Substitutions in a nanobody designed against a bacterial winged helix-turn-helix domain-containing protein

Target sequence: MKSKLEMQDRIIESAGMIYNYLSDKGEVTLNKMSKDLDLEQNMISMGLGWLSREDKLSYTRKPKSVTVKLV

Starting nanobody (VHH) sequence: QVQLQESGGGLVQPGGSLRLSCAASGSSVSNYLMGWYRQDPGKGRELVALIDRQDVALYAGSVKGRFTISRDNAKNTVYLEMSSLKPEDTAVYYCNALLQGYGGPSERFWGQGTQVTVSS

The two are predicted to dock like this:
């Protein structure tokens, strides 16, 4: 049943998967999120951008990492 | 494993409304990122709407403001309320359940689809 998605659809789908993940995990490092999600890194970055534009995310800079969580 | 069955498709005039249902069995819809996709013959599949396990909905730009995805956990069913239908909304509509694999592959489960035709 799979078929190709347009780039915008892929970004929205990635945003949904990230949101769903953060709902489960709470605050995580960007590195841990990248390892846990079954998404290409560029799709993760674009999905994060989409959610950030929607004001859905809070980022915290730590000494050796950046963490993210839902607002 | 979840099994999905769509219903509610049909022929409708431009400007009309339809409600699609996706009945699930074998597992609760509350465990999945649920979605609606659509496909014209010979073309790629297009995302329509997603609803996550926290009831947050995301929509494709072409349907935002006209379609509403919702979930009823008691009936184990996901809905797509479609209004202001246009001929370009004509497609087979598929329900999808995504079980995200943290640290491993995700799994997708699809229904068999329901035809929506918007024509005078």
């Amino acid at each position: 049943m799979k078929s190709k998605l347009e780039m915008q659809d892929r970004i929205i789908e990635s945003a949904g998967m990230i949101y769903n993940y953060l709902s489960d995990k709470g605050e995580v490092t960007l590195n841990k999120m990248s390892k846990d999600l079954d998404l290409e890194q560029n799709m993760i970055s674009m999905g994060l951008g989409w959610l950030s534009r929607e004001d859905k995310l809070s980022y915290t800079r730590k000494p050796k990492s950046v963490t993210v969580k839902l607002v | 494993q979840v099994q999905l069955q769509e219903s509610g498709g049909g022929l409708v005039q431009p400007g009309g409304s339809l409600r699609l249902s996706c009945a699930a069995s074998g597992s609760s819809v509350s465990n999945y990122l649920m979605g609606w996709y659509r496909q014209d013959p010979g073309k790629g599949r297009e995302l329509v709407a997603l609803i996550d396990r926290q009831d947050v909905a995301l929509y494709a730009g072409s349907v935002k403001g006209r379609f509403t995805i919702s979930r009823d956990n008691a009936k184990n069913t996901v809905y797509l309320e479609m209004s202001s239908l246009k001929p370009e909304d004509t497609a087979v509509y598929y329900c999808n359940a995504l079980l995200q694999g943290y640290g491993g592959p995700s799994e997708r489960f699809w229904g068999q689809g329901t035809q929506v035709t918007v024509s005078s």

The site lay mainly on the target's helical stretch from D9 to K25, with D36 and the loop residue D38 nearby. It combined nonpolar surface (I12, A15, G16, M17), tyrosines (Y19, Y21), polar residues (N20, S23) and several acidic side chains. The nanobody met it with all three complementarity-determining regions (CDRs) and part of its framework. Residues are numbered sequentially along each chain, not by an antibody scheme.

All structures and binding effects described here were computed, and none of the nanobodies was made or assayed. Each variant was built from, and compared with, the best design up to that point, called the baseline. Substitutions were always in the nanobody.

1. The variant combined Q54H in CDR2 with S106N in CDR3. Q54 had rested against target S23, and the backbone of S106 had hydrogen-bonded to target D38. Predicted affinity rose, and both substitutions entered the baseline. H54 stayed against S23, N106 kept the hydrogen bond while also packing against D38, and nanobody Y102 gained contact with target D36. Closer CDR3 packing may have helped, but neither substitution could be credited separately.

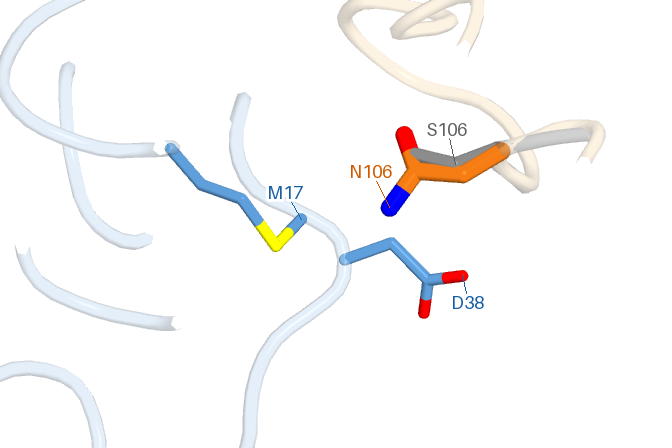
S106N beside target M17 and D38, with the old side chain in gray, the new one in orange and target residues in blue. The close-ups each come from a single predicted structure, whose polar contacts are dashed; the text goes by what most predictions agree on, which may be fewer bonds.

2. R53N changed a CDR2 arginine that formed a salt bridge with target D24 and a backbone hydrogen bond to target N20. The predicted effect was strongly negative. N53 retained only the bond to N20. In this setting, the shorter, neutral side chain seemingly offered nothing to replace the charge pair.

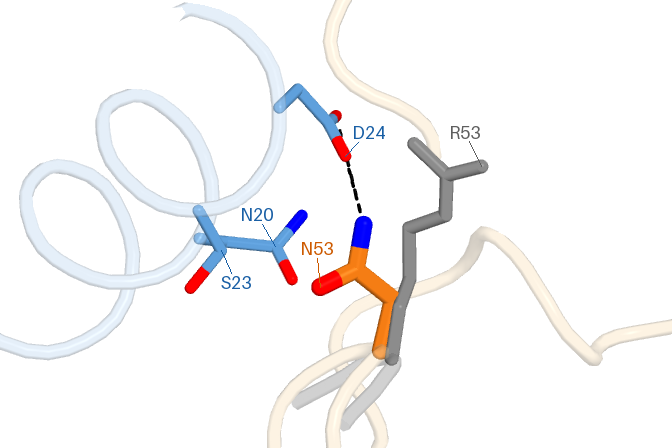
R53N with target N20, S23 and D24.

3. Q100Y replaced a CDR3 glutamine that lay against target M17 and hydrogen-bonded to its backbone and to target N20. Computed binding went down sharply, and the nanobody could not be placed reliably. A bulky, rigid ring probably could not reproduce the bonds of the slender glutamine amide.

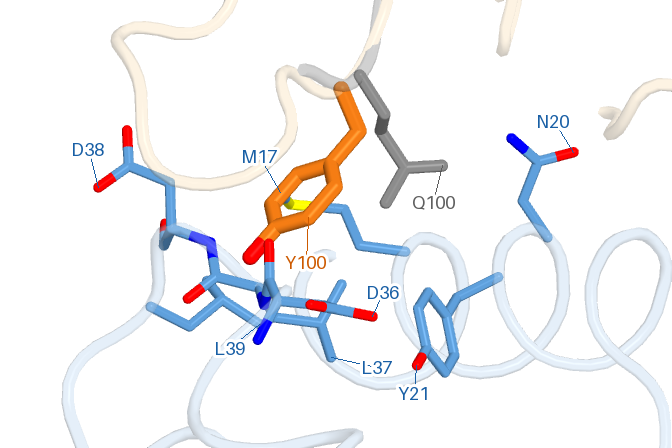
Q100Y laid onto the earlier pose, near target M17, N20, Y21 and D36 to L39.

4. Y102F removed the hydroxyl from a CDR3 tyrosine nestled against target Y21, K25 and D36. The variant was a far poorer predicted binder, with no dependable binding geometry. This charged patch may favor a polar group, and Y102 had hydrogen-bonded to target D24 in the starting design. That bond was not seen in the baseline, however, so the contacts did not fully explain the loss.

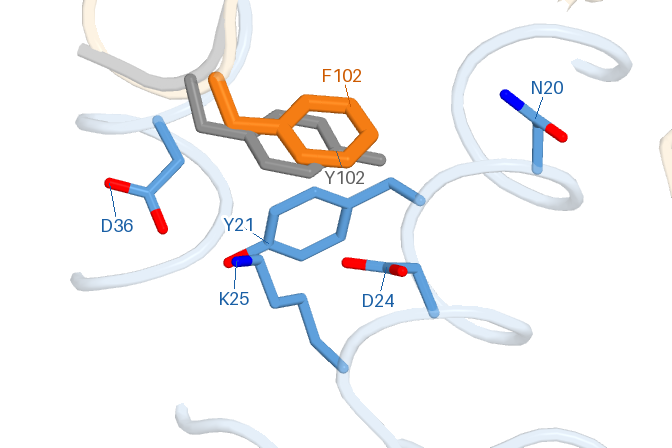
Y102F among target N20, Y21, D24, K25 and D36.

5. L33I altered the CDR1 leucine that touched target M17 and N20. It was predicted to impair binding. I33 touched the same residues, but nanobody Y102 lost contact with target D36. Isoleucine branches closer to the backbone than leucine and may have disturbed the seating of the neighboring CDR3.

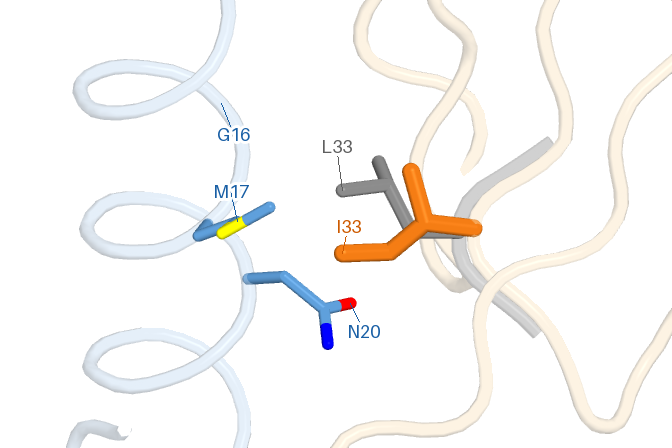
L33I facing target G16, M17 and N20.

6. H54S shortened the CDR2 residue lying against target S23. Predicted affinity fell steeply, and the modelled arrangement became uncertain. Serine may have been too short to cover this edge of the site.

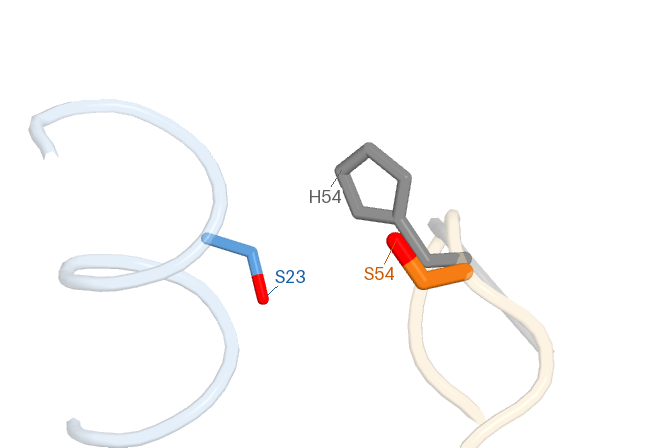
H54S laid onto the earlier pose, beside target S23.

7. Q100Y was paired with P105S, both in CDR3. Q100 had bonded to the target's M17 backbone and N20, whereas P105 only grazed target D38. The predicted effect was again strongly negative, and no reliable complex emerged. Q100Y alone had done as much in variant 3, so P105S provided no rescue and its own effect remained unknown.

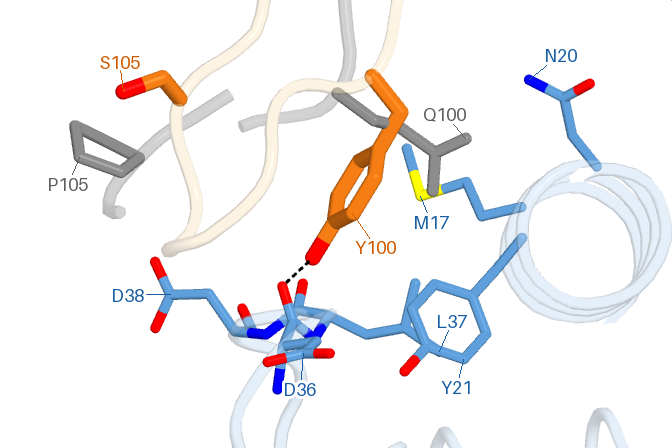
Q100Y and P105S with target M17, N20, Y21 and D36 to D38.

8. R53N was combined with L98P in CDR3. R53 had engaged target N20 and D24, and L98 had leaned on target M17. Computed binding dropped markedly, leaving the nanobody's position in doubt. Proline could have distorted the base of CDR3, but R53N had already been damaging on this baseline, so the loss could not be assigned to L98P.

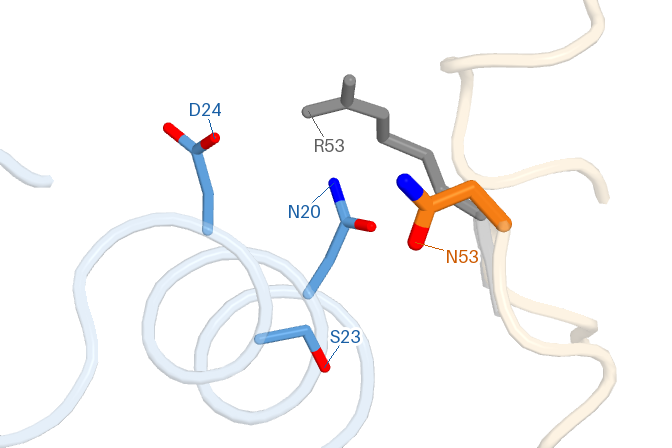
R53N laid onto the earlier pose, with target N20, S23 and D24.

9. D52T exchanged a CDR2 aspartate that contacted target Y19 and N20 and hydrogen-bonded to target S23. It was predicted to improve binding and was carried forward. T52 touched only Y19, and nanobody N106 lost its bond to target D38, but nanobody L50 and H54 gained contact with target I12 and Y19, respectively. A neutral side chain with a methyl group plausibly suited the aromatic ring better, and it removed a negative charge facing an acidic helix.

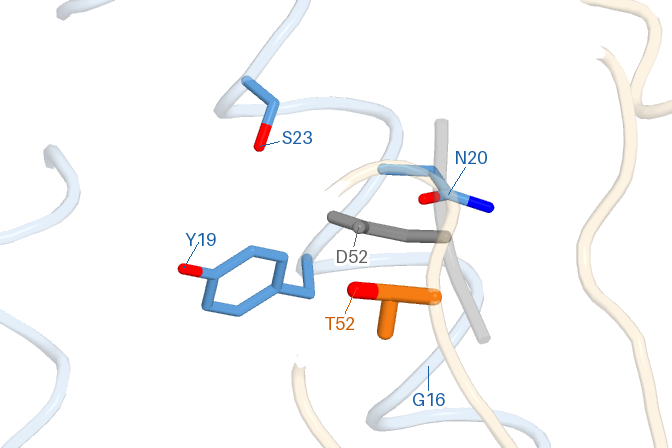
D52T with target G16, Y19, N20 and S23.

10. Q100H replaced the glutamine that lay against target M17 and bonded to its backbone. Predicted affinity fell substantially. The nanobody shifted, leaving H100 just brushing target D38 and L39. Nanobody R53 lost a bond to the target's N20 backbone, while H54 and L58 came away from target S23 and A15. Like tyrosine, histidine apparently could not take over an anchoring role from glutamine.

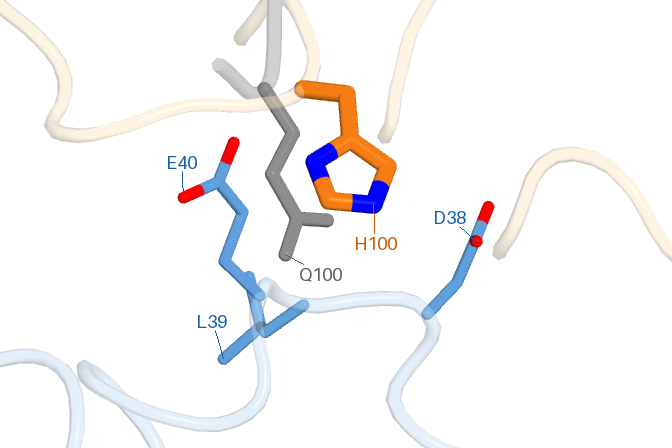
Q100H near target D38, L39 and E40, with the old nanobody laid onto the new pose.

11. L33P substituted the CDR1 leucine covering target G16 and M17. The result was a much poorer predicted binder whose placement was unresolved. Proline has less reach and lacks a backbone NH, so it may have both uncovered the patch and strained the nanobody.

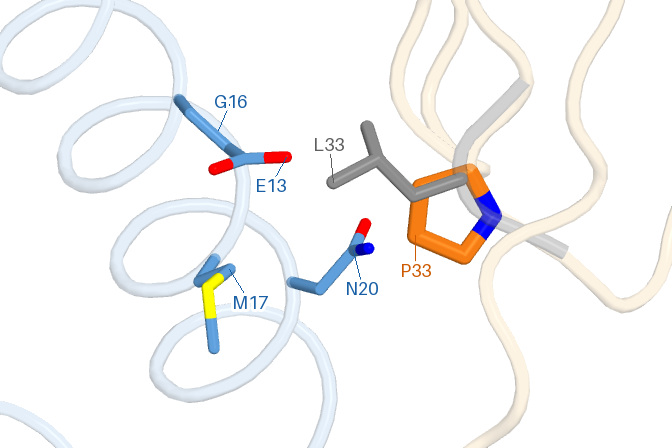
L33P laid onto the earlier pose, facing target E13, G16, M17 and N20.

12. L58V in CDR2 accompanied Y102D in CDR3. L58 had covered target I12 and A15, while Y102 had touched target Y21, D24, K25 and L37 and hydrogen-bonded to D24. Together they were predicted to impair binding severely. V58 contacted target I12 and W50 but not A15. D102 formed a salt bridge with K25, yet sat near the like-charged target D36. Nanobody H54 left target Y19, although nanobody L47 and K64 gained polar links to target D9 and E54. Lost packing or charge repulsion could have been responsible.

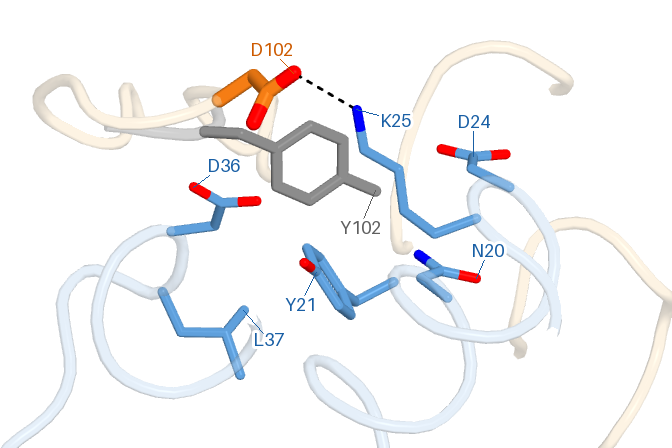
Y102D, from the variant with L58V, among target N20, Y21, D24, K25, D36 and L37.

13. Y102D was next paired with V56A in CDR2. V56 had rested on target Y19, and Y102 had spanned target Y21, D24, K25 and L37. Computed binding was about unchanged, and the baseline was retained. A56 still touched Y19, and D102 again paired with K25 close to D36. Nanobody H54 again left Y19, while L47 and N106 gained backbone bonds to target D9 and D38, and L58 reached target G16. Aspartate could therefore be tolerated at 102, which suggested, without isolating it, that L58V had been costly in variant 12.

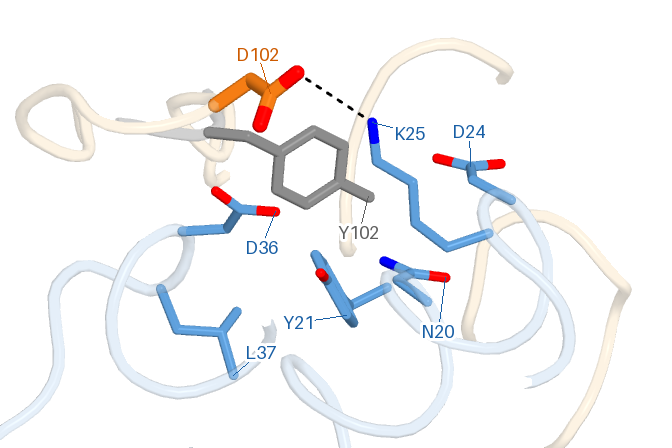
Y102D, from the variant with V56A, among target N20, Y21, D24, K25, D36 and L37.

14. H54K replaced the histidine that lay against target Y19 and S23 and hydrogen-bonded to S23. The predicted effect was essentially neutral, and histidine was kept. K54 touched both residues without the hydrogen bond, and nanobody L47 and K64 gained links to target D9 and E54. Taken with the serine result, this suggested that reach mattered more here than a ring or that particular bond.

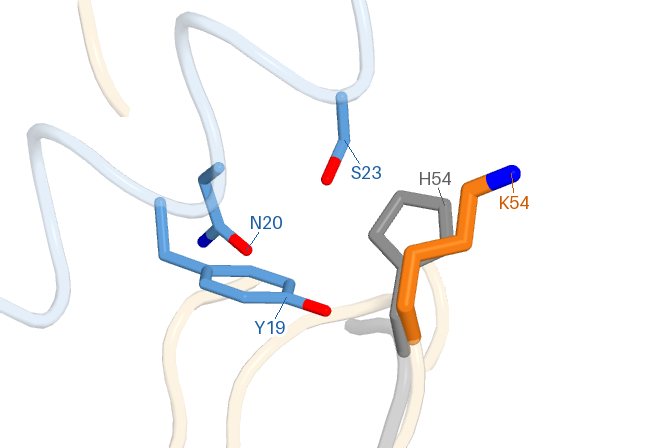
H54K beside target Y19, N20 and S23.

15. L33A and L58E changed leucines that covered target G16 and M17, and target I12 and A15, respectively. Predicted affinity fell sharply, and no trustworthy arrangement was obtained. Alanine would remove nonpolar bulk and glutamate would put charge against a nonpolar patch, but their effects were not separated.

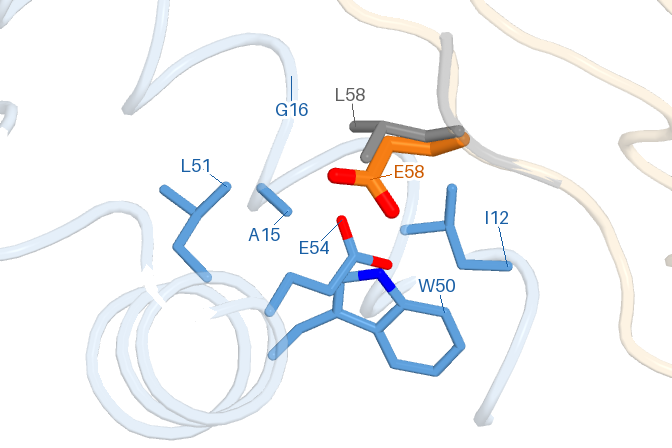
L58E laid onto the earlier pose, near target I12, A15, G16, W50, L51 and E54.

16. R53N was introduced into the baseline that now carried T52. R53 had packed against and hydrogen-bonded to target N20, and formed a salt bridge with target D24. Computed binding went up, and the variant became the baseline. N53 kept its packing and backbone bond with N20 and hydrogen-bonded to target S23 and D24. Nanobody L47 gained a backbone bond to target D9, and L58 reached target G16. Only D52T distinguished this variant from variant 2. Removing the aspartate, which had itself bonded to S23, may have let asparagine form bonds that compensated for the salt bridge.

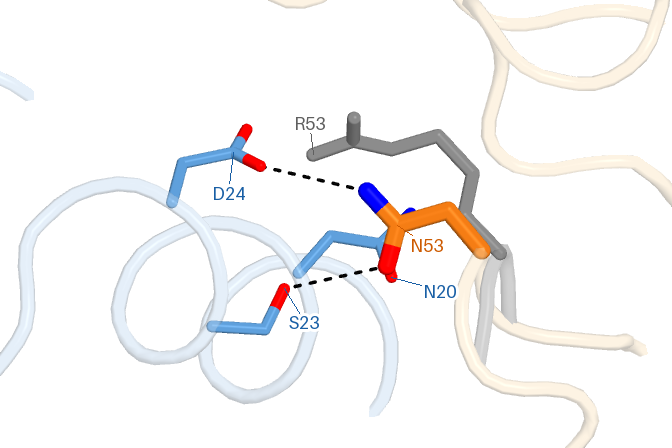
R53N with target N20, S23 and D24.

17. L50F enlarged a CDR2 leucine seated against target I12 and E13. The variant was a far poorer predicted binder and was not adopted. F50 contacted target E13 and G16 instead of I12. Nanobody T52 moved from target Y19 to N20, N53 bonded to N20 at the expense of S23, and L33 gained contact with N20. The larger ring probably pushed CDR2 out of register with the helix.

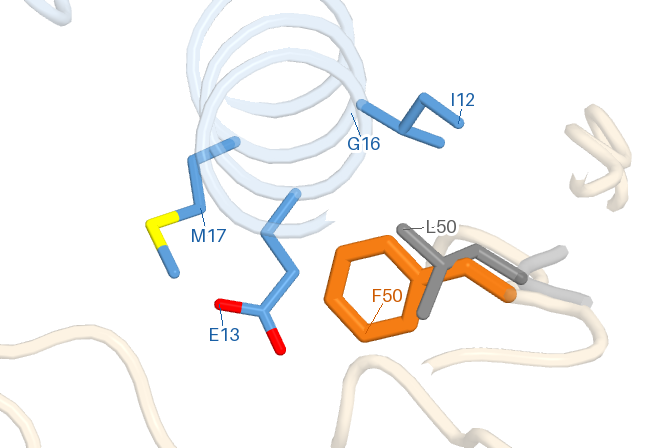
L50F against target I12, E13, G16 and M17.

The best design was variant 16, carrying D52T, R53N, Q54H and S106N. It was a far better predicted binder than the starting nanobody, and its interface was modelled with confidence.

Final sequence: QVQLQESGGGLVQPGGSLRLSCAASGSSVSNYLMGWYRQDPGKGRELVALITNHDVALYAGSVKGRFTISRDNAKNTVYLEMSSLKPEDTAVYYCNALLQGYGGPNERFWGQGTQVTVSS

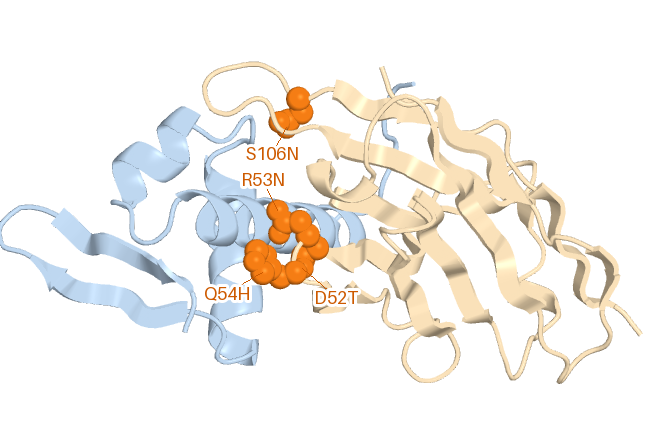
The final complex, with the target in pale blue, the nanobody in pale orange and side chains that differ from the start as orange spheres.

The predictions favored leucines at nanobody positions 33, 50 and 58 over the target's I12 to M17 surface, and glutamine at 100 to reach the M17 backbone. Against target Y19 to D24, they favored neutral threonine at 52, a long side chain such as histidine or lysine at 54, and asparagine at 53, but only once T52 was present. Position 102 appeared to need a polar group near target D24 and K25, with tyrosine retained and aspartate tolerated in one pairing. Nanobody Y37 and R108 bonded to target E13, L47 to D9 and G103 to D36, although these positions were never varied. Nanobody L98 on target M17 and N106 on D38 were never tested singly. The predictions argued against rings at 100, phenylalanine at 50 or 102, serine at 54, isoleucine or proline at 33 and, less certainly, a shorter or charged residue at 58.